Nanobody substitutions against a peptidoglycan binding-like domain

A phenylalanine stands out near the end of the target chain, its aromatic ring set in a loop between a glycine and the closing isoleucine and arginine. The target is a peptidoglycan binding-like domain-containing protein from a Verrucomicrobiota bacterium, possibly just one domain of it, and the binder is a nanobody. All structures and outcomes here come from computation, and no affinity has been measured.

Target sequence: MYGYDGLPPDQIIANVQYALQQLGYFSEAVDGVLGGVTRSAIEDYQVENNLPVTGAIDRPLLISLGFIR

Starting nanobody: QVQLVESGGGLVQAGGSLRLSCAASGRTSDLYAMGWFRQAQGKEREFVATIILKVGITYYTNSVKGRFTISRDDATNTVYLQMNSLKPEDTAIYYCAAESEARLLFPEKESDYDYWGQGTQVTVSS

Co-folded model of the target and the binder:
């Protein structure tokens, strides 16, 4: 998560959770906490979109979700 | 360069519906997001809704959630704003806007958008 130009980590996590929720991968509350449910949702998205399955908010994930280029 | 042309504005009774359209032309392949802002007489222009074009993720201001739906037709580079359950406070000039720069935060600030349409008037009578 670090290296995204000083943005608060919880806001970045919340934005990812919101995106995954809209796409049908995340059904819990958007709370900005990178817990096990969030990591599993990230992994499911990564598998279905042919990304490295890291369970982490990394650059390929952010590009795929449209947050960065 | 990108040109945006809005249509679909008009006069409608409270509780009614309207659909706004925004057609984009020019160098549209680099667009990141398209959305809608509105400006009521005597007020600042405010964010209404946006869609991230590649992934279809949408964002709405709280006052329109559940009543407005933004959608896109990629084949025609057109974005729609379906406005239901309209209220007099929705009266405003509605502007289409487009952004070529991806962002880590929600793209809700006017300064985030590079291209703007001419605006279309929506008037909701009580």
């Amino acid at each position: 998560m670090y290296g995204y130009d000083g943005l608060p980590p919880d806001q970045i996590i919340a934005n990812v959770q919101y995106a995954l929720q809209q796409l049908g991968y995340f059904s819990e509350a958007v709370d900005g906490v990178l817990g096990g449910v969030t990591r599993s949702a990230i992994e499911d998205y990564q598998v279905e979109n042919n990304l490295p399955v890291t369970g982490a908010i990394d650059r390929p994930l952010l590009i795929s979700l449209g947050f960065i280029r | 360069q990108v040109q945006l042309v809005e249509s679909g504005g008009g006069l409608v009774q409270a509780g009614g519906s309207l659909r706004l359209s925004c057609a984009a032309s020019g160098r549209t392949s680099d667009l990141y997001a398209m959305g809608w802002f509105r400006q009521a007489q005597g007020k600042e222009r405010e964010f209404v809704a946006t869609i991230i074009l590649k992934v279809g993720i949408t964002y709405y201001t709280n006052s329109v959630k559940g009543r407005f739906t933004i959608s896109r037709d990629d084949a025609t580079n057109t974005v729609y704003l379906q406005m239901n359950s309209l209220k007099p406070e929705d009266t405003a000039i509605y502007y289409c806007a487009a952004e070529s720069e991806a962002r880590l935060l929600f793209p809700e600030k006017e300064s985030d958008y590079d291209y703007w349409g001419q605006g279309t008037q929506v008037t909701v009578s009580s």

Numbering runs sequentially along each chain, without an antibody scheme. Substitutions are always in the binder, and each mutant is compared with the parent sequence, the best design up to that point. The starting nanobody has no reliably predicted position on the target.

L104->F + F106->G, both in CDR3, comes out behind in the prediction. Neither mutant nor parent settles into a credible complex, so no contacts can explain the difference.

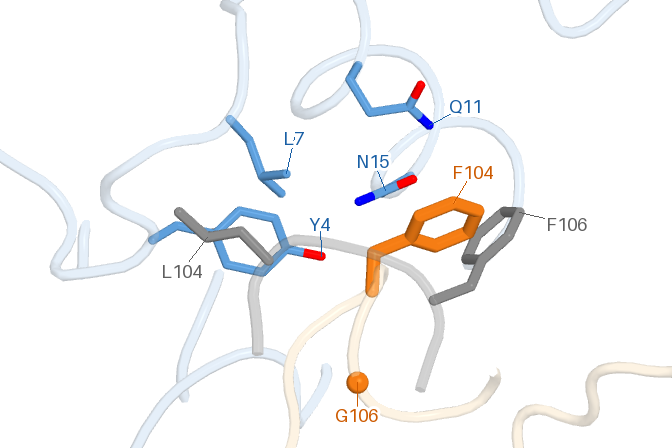
L104->F + F106->G near target Y4, L7, Q11 and N15, with the old binder laid onto the new pose, old side chains gray, new ones orange and target residues blue. Throughout, dashed lines are the polar contacts of just the one model drawn; the text counts only contacts that most of the models share.

Y32->L + L104->W scores far above the start and becomes the parent sequence. A defined complex now appears: L32 in CDR1 rests against target I68 and R69, while W104 meets target M1, Y4, L62 and I68. The broad indole ring plausibly suits this largely hydrophobic patch, although either substitution could be responsible.

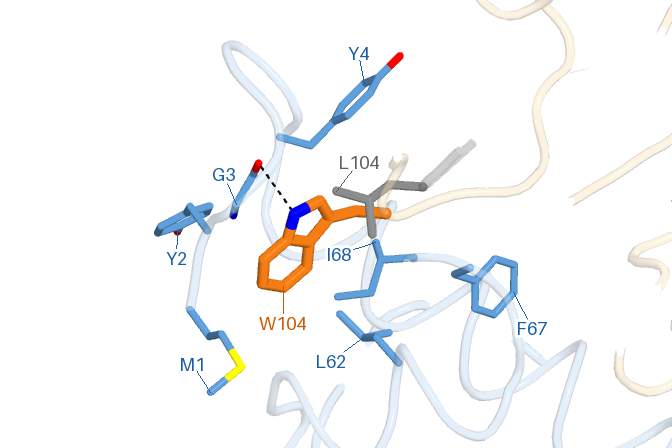
L104->W with target M1, Y4, L62, F67 and I68.

I52->G + S100->K is predicted to boost binding greatly, and both are carried forward. In CDR2, G52 gives up the isoleucine's contact with target G66 and F67, while K100 only grazes target R69, as the serine did. The gains lie elsewhere: W104 reaches target N15, and binder L105 adds a backbone hydrogen bond to N15 and leans on target Y18. Removing bulk may let CDR3 settle against the target helix, but the two changes are not separated.

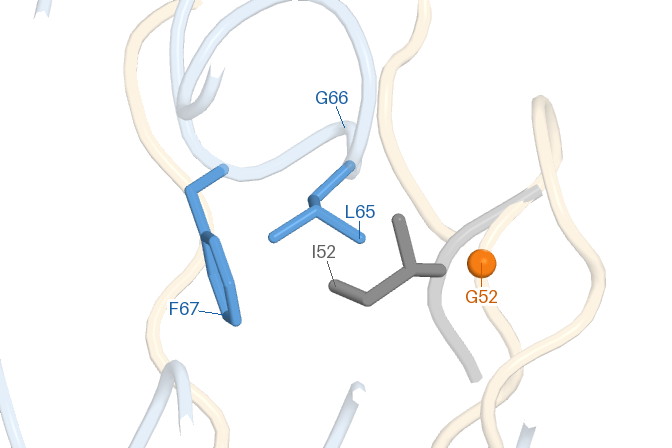
I52->G with target L65, G66 and F67.

T58->R + F106->W has a large negative predicted effect. In CDR2, R58 makes backbone hydrogen bonds to target Y18 and Q22 but lacks the threonine's additional bond to Q22. The parent's F106 lies against target A14, N15 and Y18, with a backbone hydrogen bond to N15, whereas W106 makes no lasting contact. Binder L105 also loses N15 and Y18, suggesting that the larger ring may unseat this stretch of CDR3.

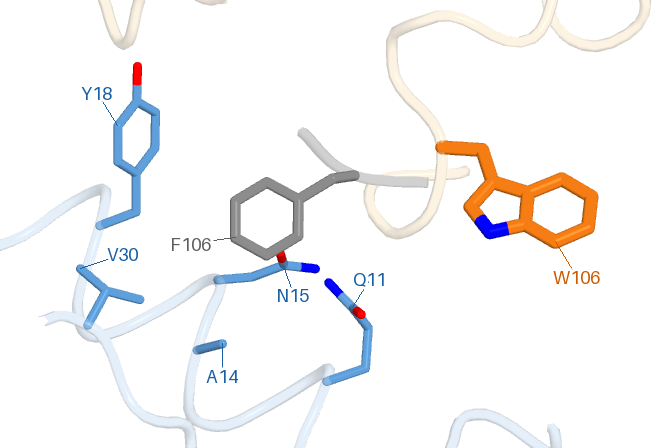
F106->W with target Q11, A14, N15 and Y18.

F106->I alone comes out far behind in the prediction. The phenylalanine's fit along target A14, N15 and Y18 gives way to a complex that cannot be placed reliably. Isoleucine is hydrophobic too, so shape seems to matter: a branched chain may be unable to replace a flat ring on this helix surface.

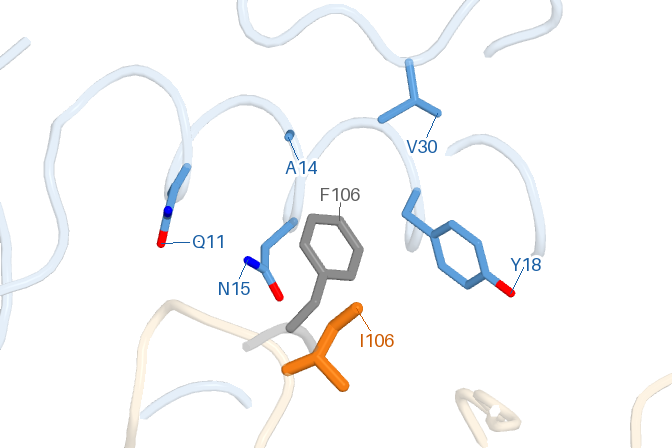
F106->I near target A14, N15 and Y18, with the mutant laid onto the earlier design's pose.

E101->Q is predicted to be strongly deleterious. The CDR3 glutamate only brushes target I68 and R69, and the glutamine instead skims target Y4, D5 and F67. Binder L105 gains target A14 but loses F67, and W104 loses target I12 and L62. The negative charge may help position the loop, although no salt bridge from E101 to the target supports that inference.

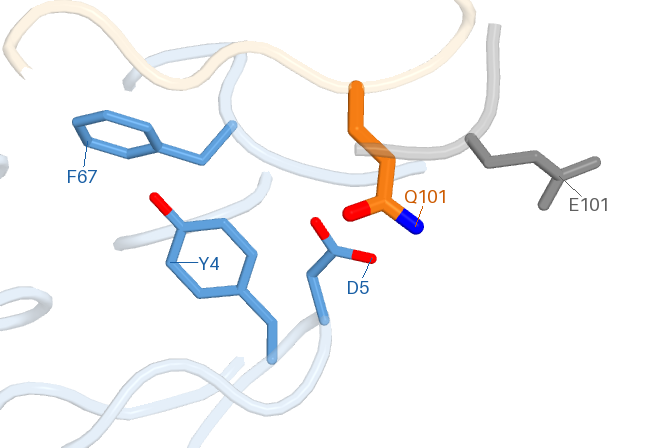
E101->Q with target Y4, D5 and F67, the old binder laid onto the new pose.

Y59->E + R103->N scores far below the parent sequence. E59 replaces ring packing against target Y18 with a hydrogen bond, and N103 exchanges a backbone-to-backbone bond with target F67 for a bond to target N15. The binder shifts, bringing its L32 against target G66 and F67 but its E101 near the like-charged target D5. In CDR2, I57 loses target L23 and T58 its bonds to target Q22. The new hydrogen bonds apparently cannot offset this disruption.

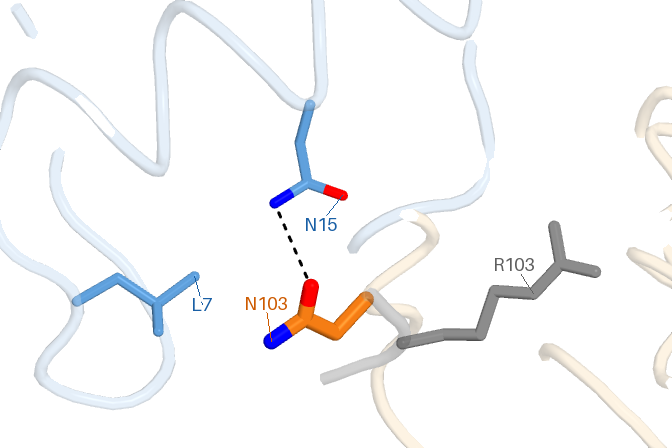
R103->N with target L7 and N15, the old binder laid onto the new pose.

F106->L + P107->L is predicted to diminish binding sharply. L106 only skims target Q11 and N15, and L107 loses the proline's faint contact with Q11. Binder R103 loses its bond to target F67, and L105 leaves target Y18. This again fits a need for phenylalanine at 106, though the second substitution may contribute.

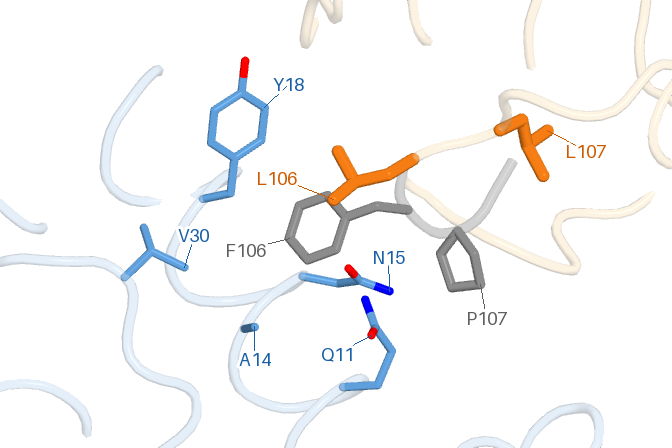
F106->L + P107->L with target Q11, A14, N15 and Y18.

For Y59->H + P107->I, the predicted effect is strongly negative. The smaller, more polar histidine hardly reaches target Y18, where the tyrosine sat closely. I107 grazes target L7 instead of Q11, and binder F106 loses its backbone bond to target N15. Poorer packing at Y18 is one possible cause.

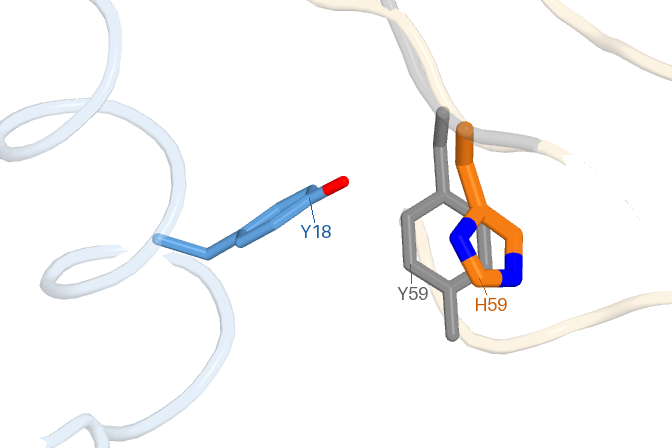
Y59->H with target Y18.

P107->N comes out ahead in the prediction and joins the parent sequence. The contacts do not explain why: N107 has no persistent target partner, binder K54 stops resting on target G66, and F106 loses its backbone bond to target N15. That bond therefore seems dispensable. A small polar residue, free of proline's ring constraint, may simply suit the loop.

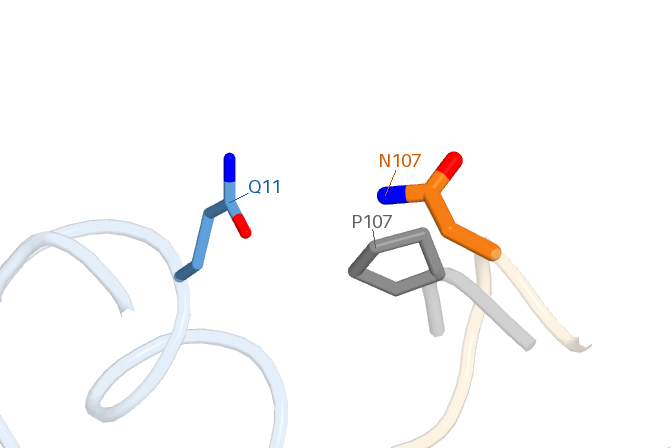
P107->N with target Q11.

W104->G is predicted to be highly deleterious. The tryptophan nestles among target Y4, L7, I12, N15, L62, F67 and I68 and hydrogen-bonds to target D5, while glycine retains only faint contact with N15 and F67. Binder R103 and L105 also lose their backbone bonds to the target. This isolated change suggests that the indole both fills a hydrophobic pocket and holds its neighbors in place.

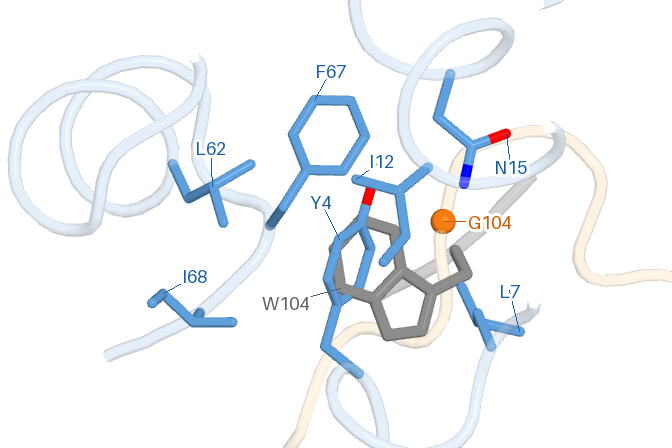
W104->G with target Y4, L7, I12, N15, L62, F67 and I68.

G56->R is predicted to be neutral, and the parent sequence stays. Both residues make only glancing contact with target Q22, so this CDR2 position probably has room for a long side chain but little to offer it.

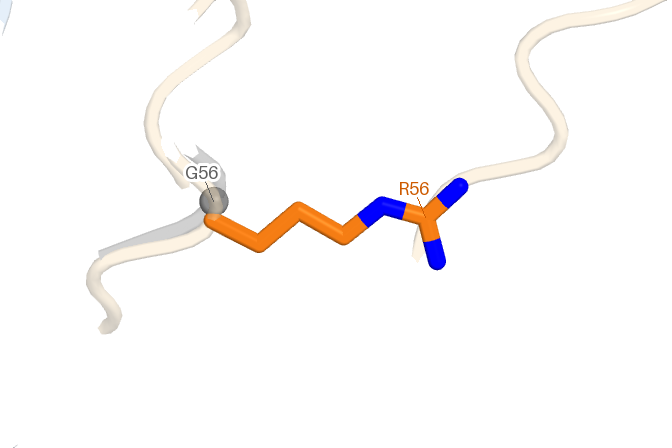
G56->R, with no target residue close enough to be drawn.

L32->F + W104->L scores far below its parent. F32 trades target I68 for G66 and F67 while keeping R69, and binder D30 loses its salt bridge to that arginine. L104 reaches only target Y4, L7 and F67 and cannot hydrogen-bond to D5 through its side chain, while binder L105 loses target N15 and Y18. Leucine probably underfills the pocket, but both substitutions could hurt.

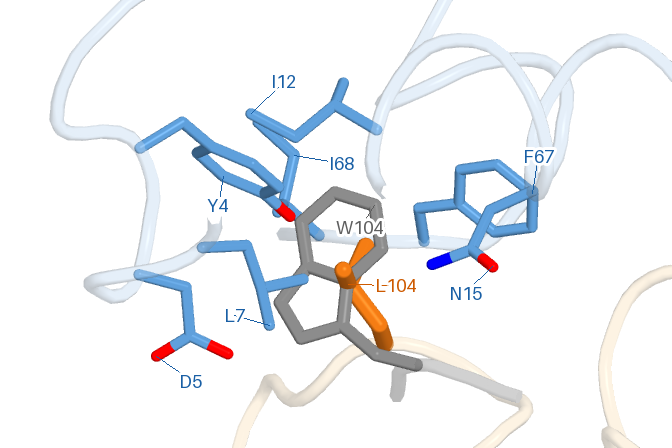
W104->L with target Y4, D5, L7, I12, F67 and I68.

L31->G has a large negative effect in the prediction. The CDR1 leucine has no sustained target contact, yet without it the complex becomes uncertain. Direct contacts cannot explain this; the leucine may support the loop carrying binder D30 and L32, which glycine would loosen.

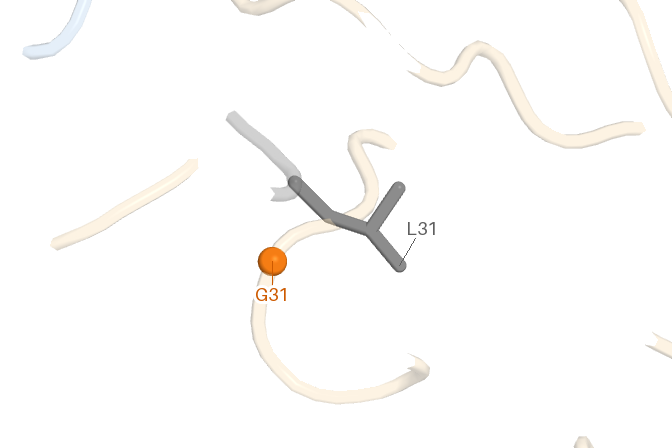
L31->G, with no target residue near enough to be shown.

Y59->F + L105->I scores about level with the parent sequence and is not adopted. F59 still lies against target Y18, suggesting that the tyrosine's ring matters more than its hydroxyl. I105 preserves the leucine's backbone bond to target N15 and its packing with target Y18 and F67.

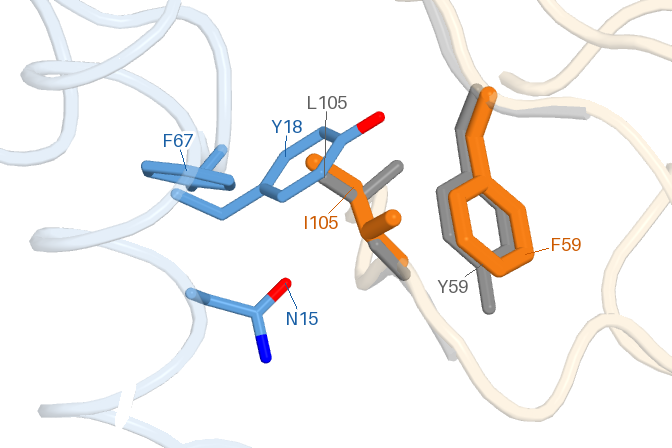
Y59->F + L105->I with target N15, Y18 and F67.

L32->E + K100->R comes out well behind in the prediction, by a large margin. The parent's L32 sits against target I68 and R69 and its K100 brushes R69, but the mutant has no dependable placement. Glutamate may be a poor neighbor for the hydrophobic I68 despite the positive charge nearby, though R100 cannot be cleared of blame.

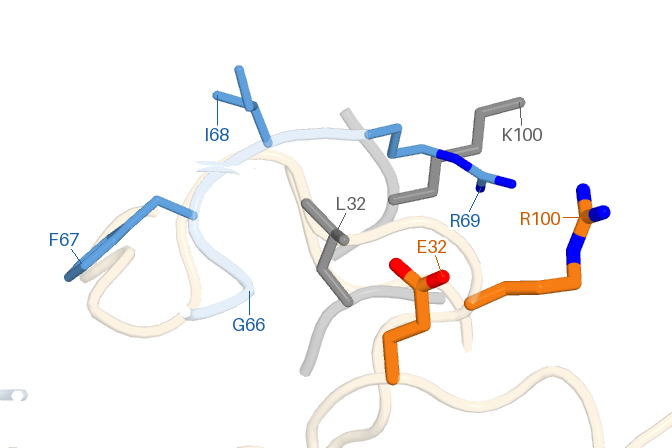
L32->E + K100->R with target G66, F67, I68 and R69.

D30->E + W104->E is predicted to diminish binding greatly. E30 makes a backbone hydrogen bond to target R69 in place of the aspartate's packing and salt bridge. E104 keeps only target L7 from the pocket and sits close to the negatively charged target D5, while binder L105 loses its bond to target N15. Lost hydrophobic contact and charge repulsion probably both contribute.

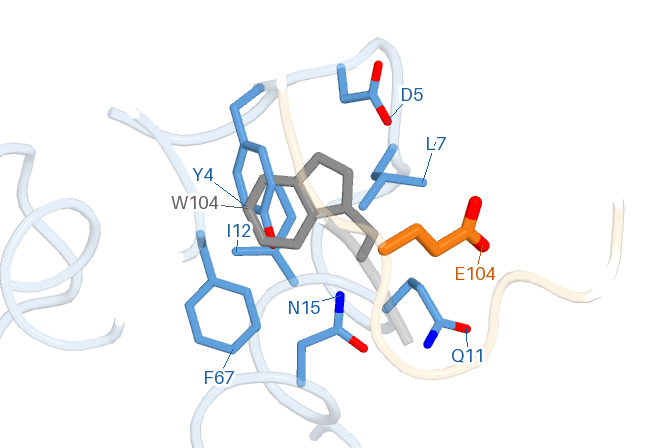
W104->E with target Y4, D5, L7, I12 and F67.

L32->F on its own scores far below the parent sequence. The ring leaves target I68 and R69 and just skims G66. Binder A102 gains contact with I68, but D30 loses its salt bridge and R103 its backbone bond to target F67. An aromatic ring seems too bulky here, which also fits the starting tyrosine and means the earlier paired loss cannot be assigned to W104->L alone.

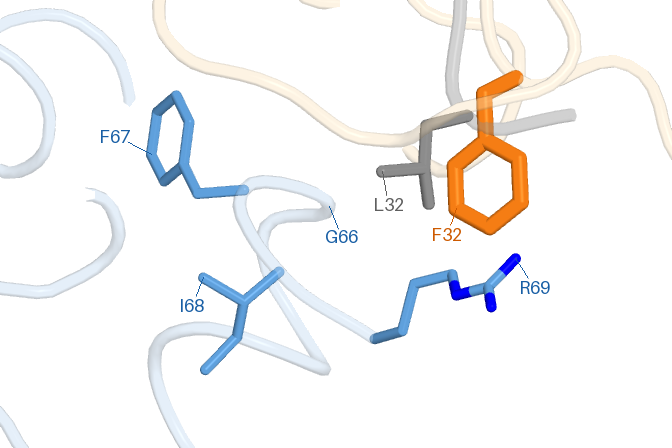
L32->F with target G66, F67, I68 and R69.

K54->Y + F106->T is predicted to be strongly deleterious. In CDR2, Y54 rests on target G66, where the lysine only grazed I63, S64 and G66. T106 gives up the packing along target A14, N15 and Y18 for faint contact with Q11 and N15. Given the other changes at 106, losing the phenyl ring is the likelier cause.

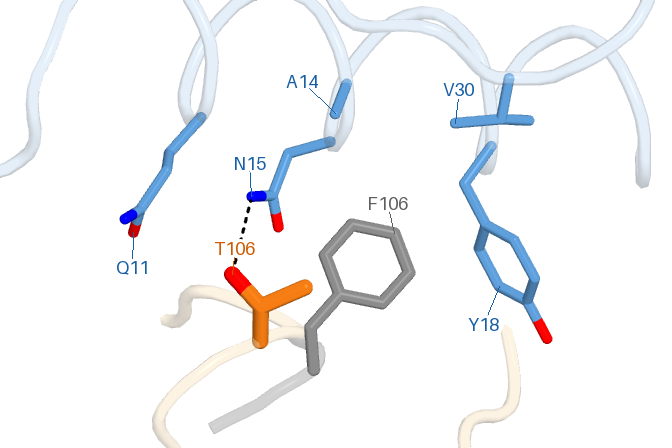
F106->T with target Q11, A14, N15 and Y18.

The best design carries Y32->L + I52->G + S100->K + L104->W + P107->N. It scores far above the start, and its interface is predicted with confidence.

Final nanobody: QVQLVESGGGLVQAGGSLRLSCAASGRTSDLLAMGWFRQAQGKEREFVATIGLKVGITYYTNSVKGRFTISRDDATNTVYLQMNSLKPEDTAIYYCAAEKEARWLFNEKESDYDYWGQGTQVTVSS

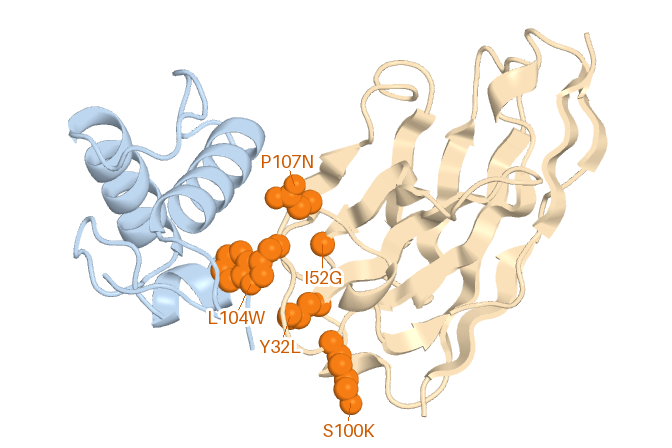
The whole final complex, with the target pale blue, the binder pale orange and side chains that differ from the start as orange spheres.

The predictions favor a binder whose CDR3 covers this target with hydrophobic side chains of particular shapes. Position 104 wants tryptophan, filling the pocket around target Y4, L7, I12, L62, F67 and I68 and bonding to D5. Position 106 wants phenylalanine against target A14, N15 and Y18. Leucine or isoleucine serves at 105, and backbone bonds from 103 and 105 tie the loop to target F67 and N15.

On one flank, the modelled interface uses binder L32 against target I68 and R69, with D30 forming a salt bridge to R69. On the other, it uses tyrosine or phenylalanine at 59 against target Y18, while binder V55 meets target L65, I57 lies along the helix from Y18 to L23, and T58 bonds to Y18 and Q22.

The predictions also favor keeping binder L31, E101 and N107, and the G52 and K100 pair, despite their scant target contact. They argue against a small or acidic residue at 104, an aromatic ring at 32, and every replacement tried for F106, whether larger or smaller.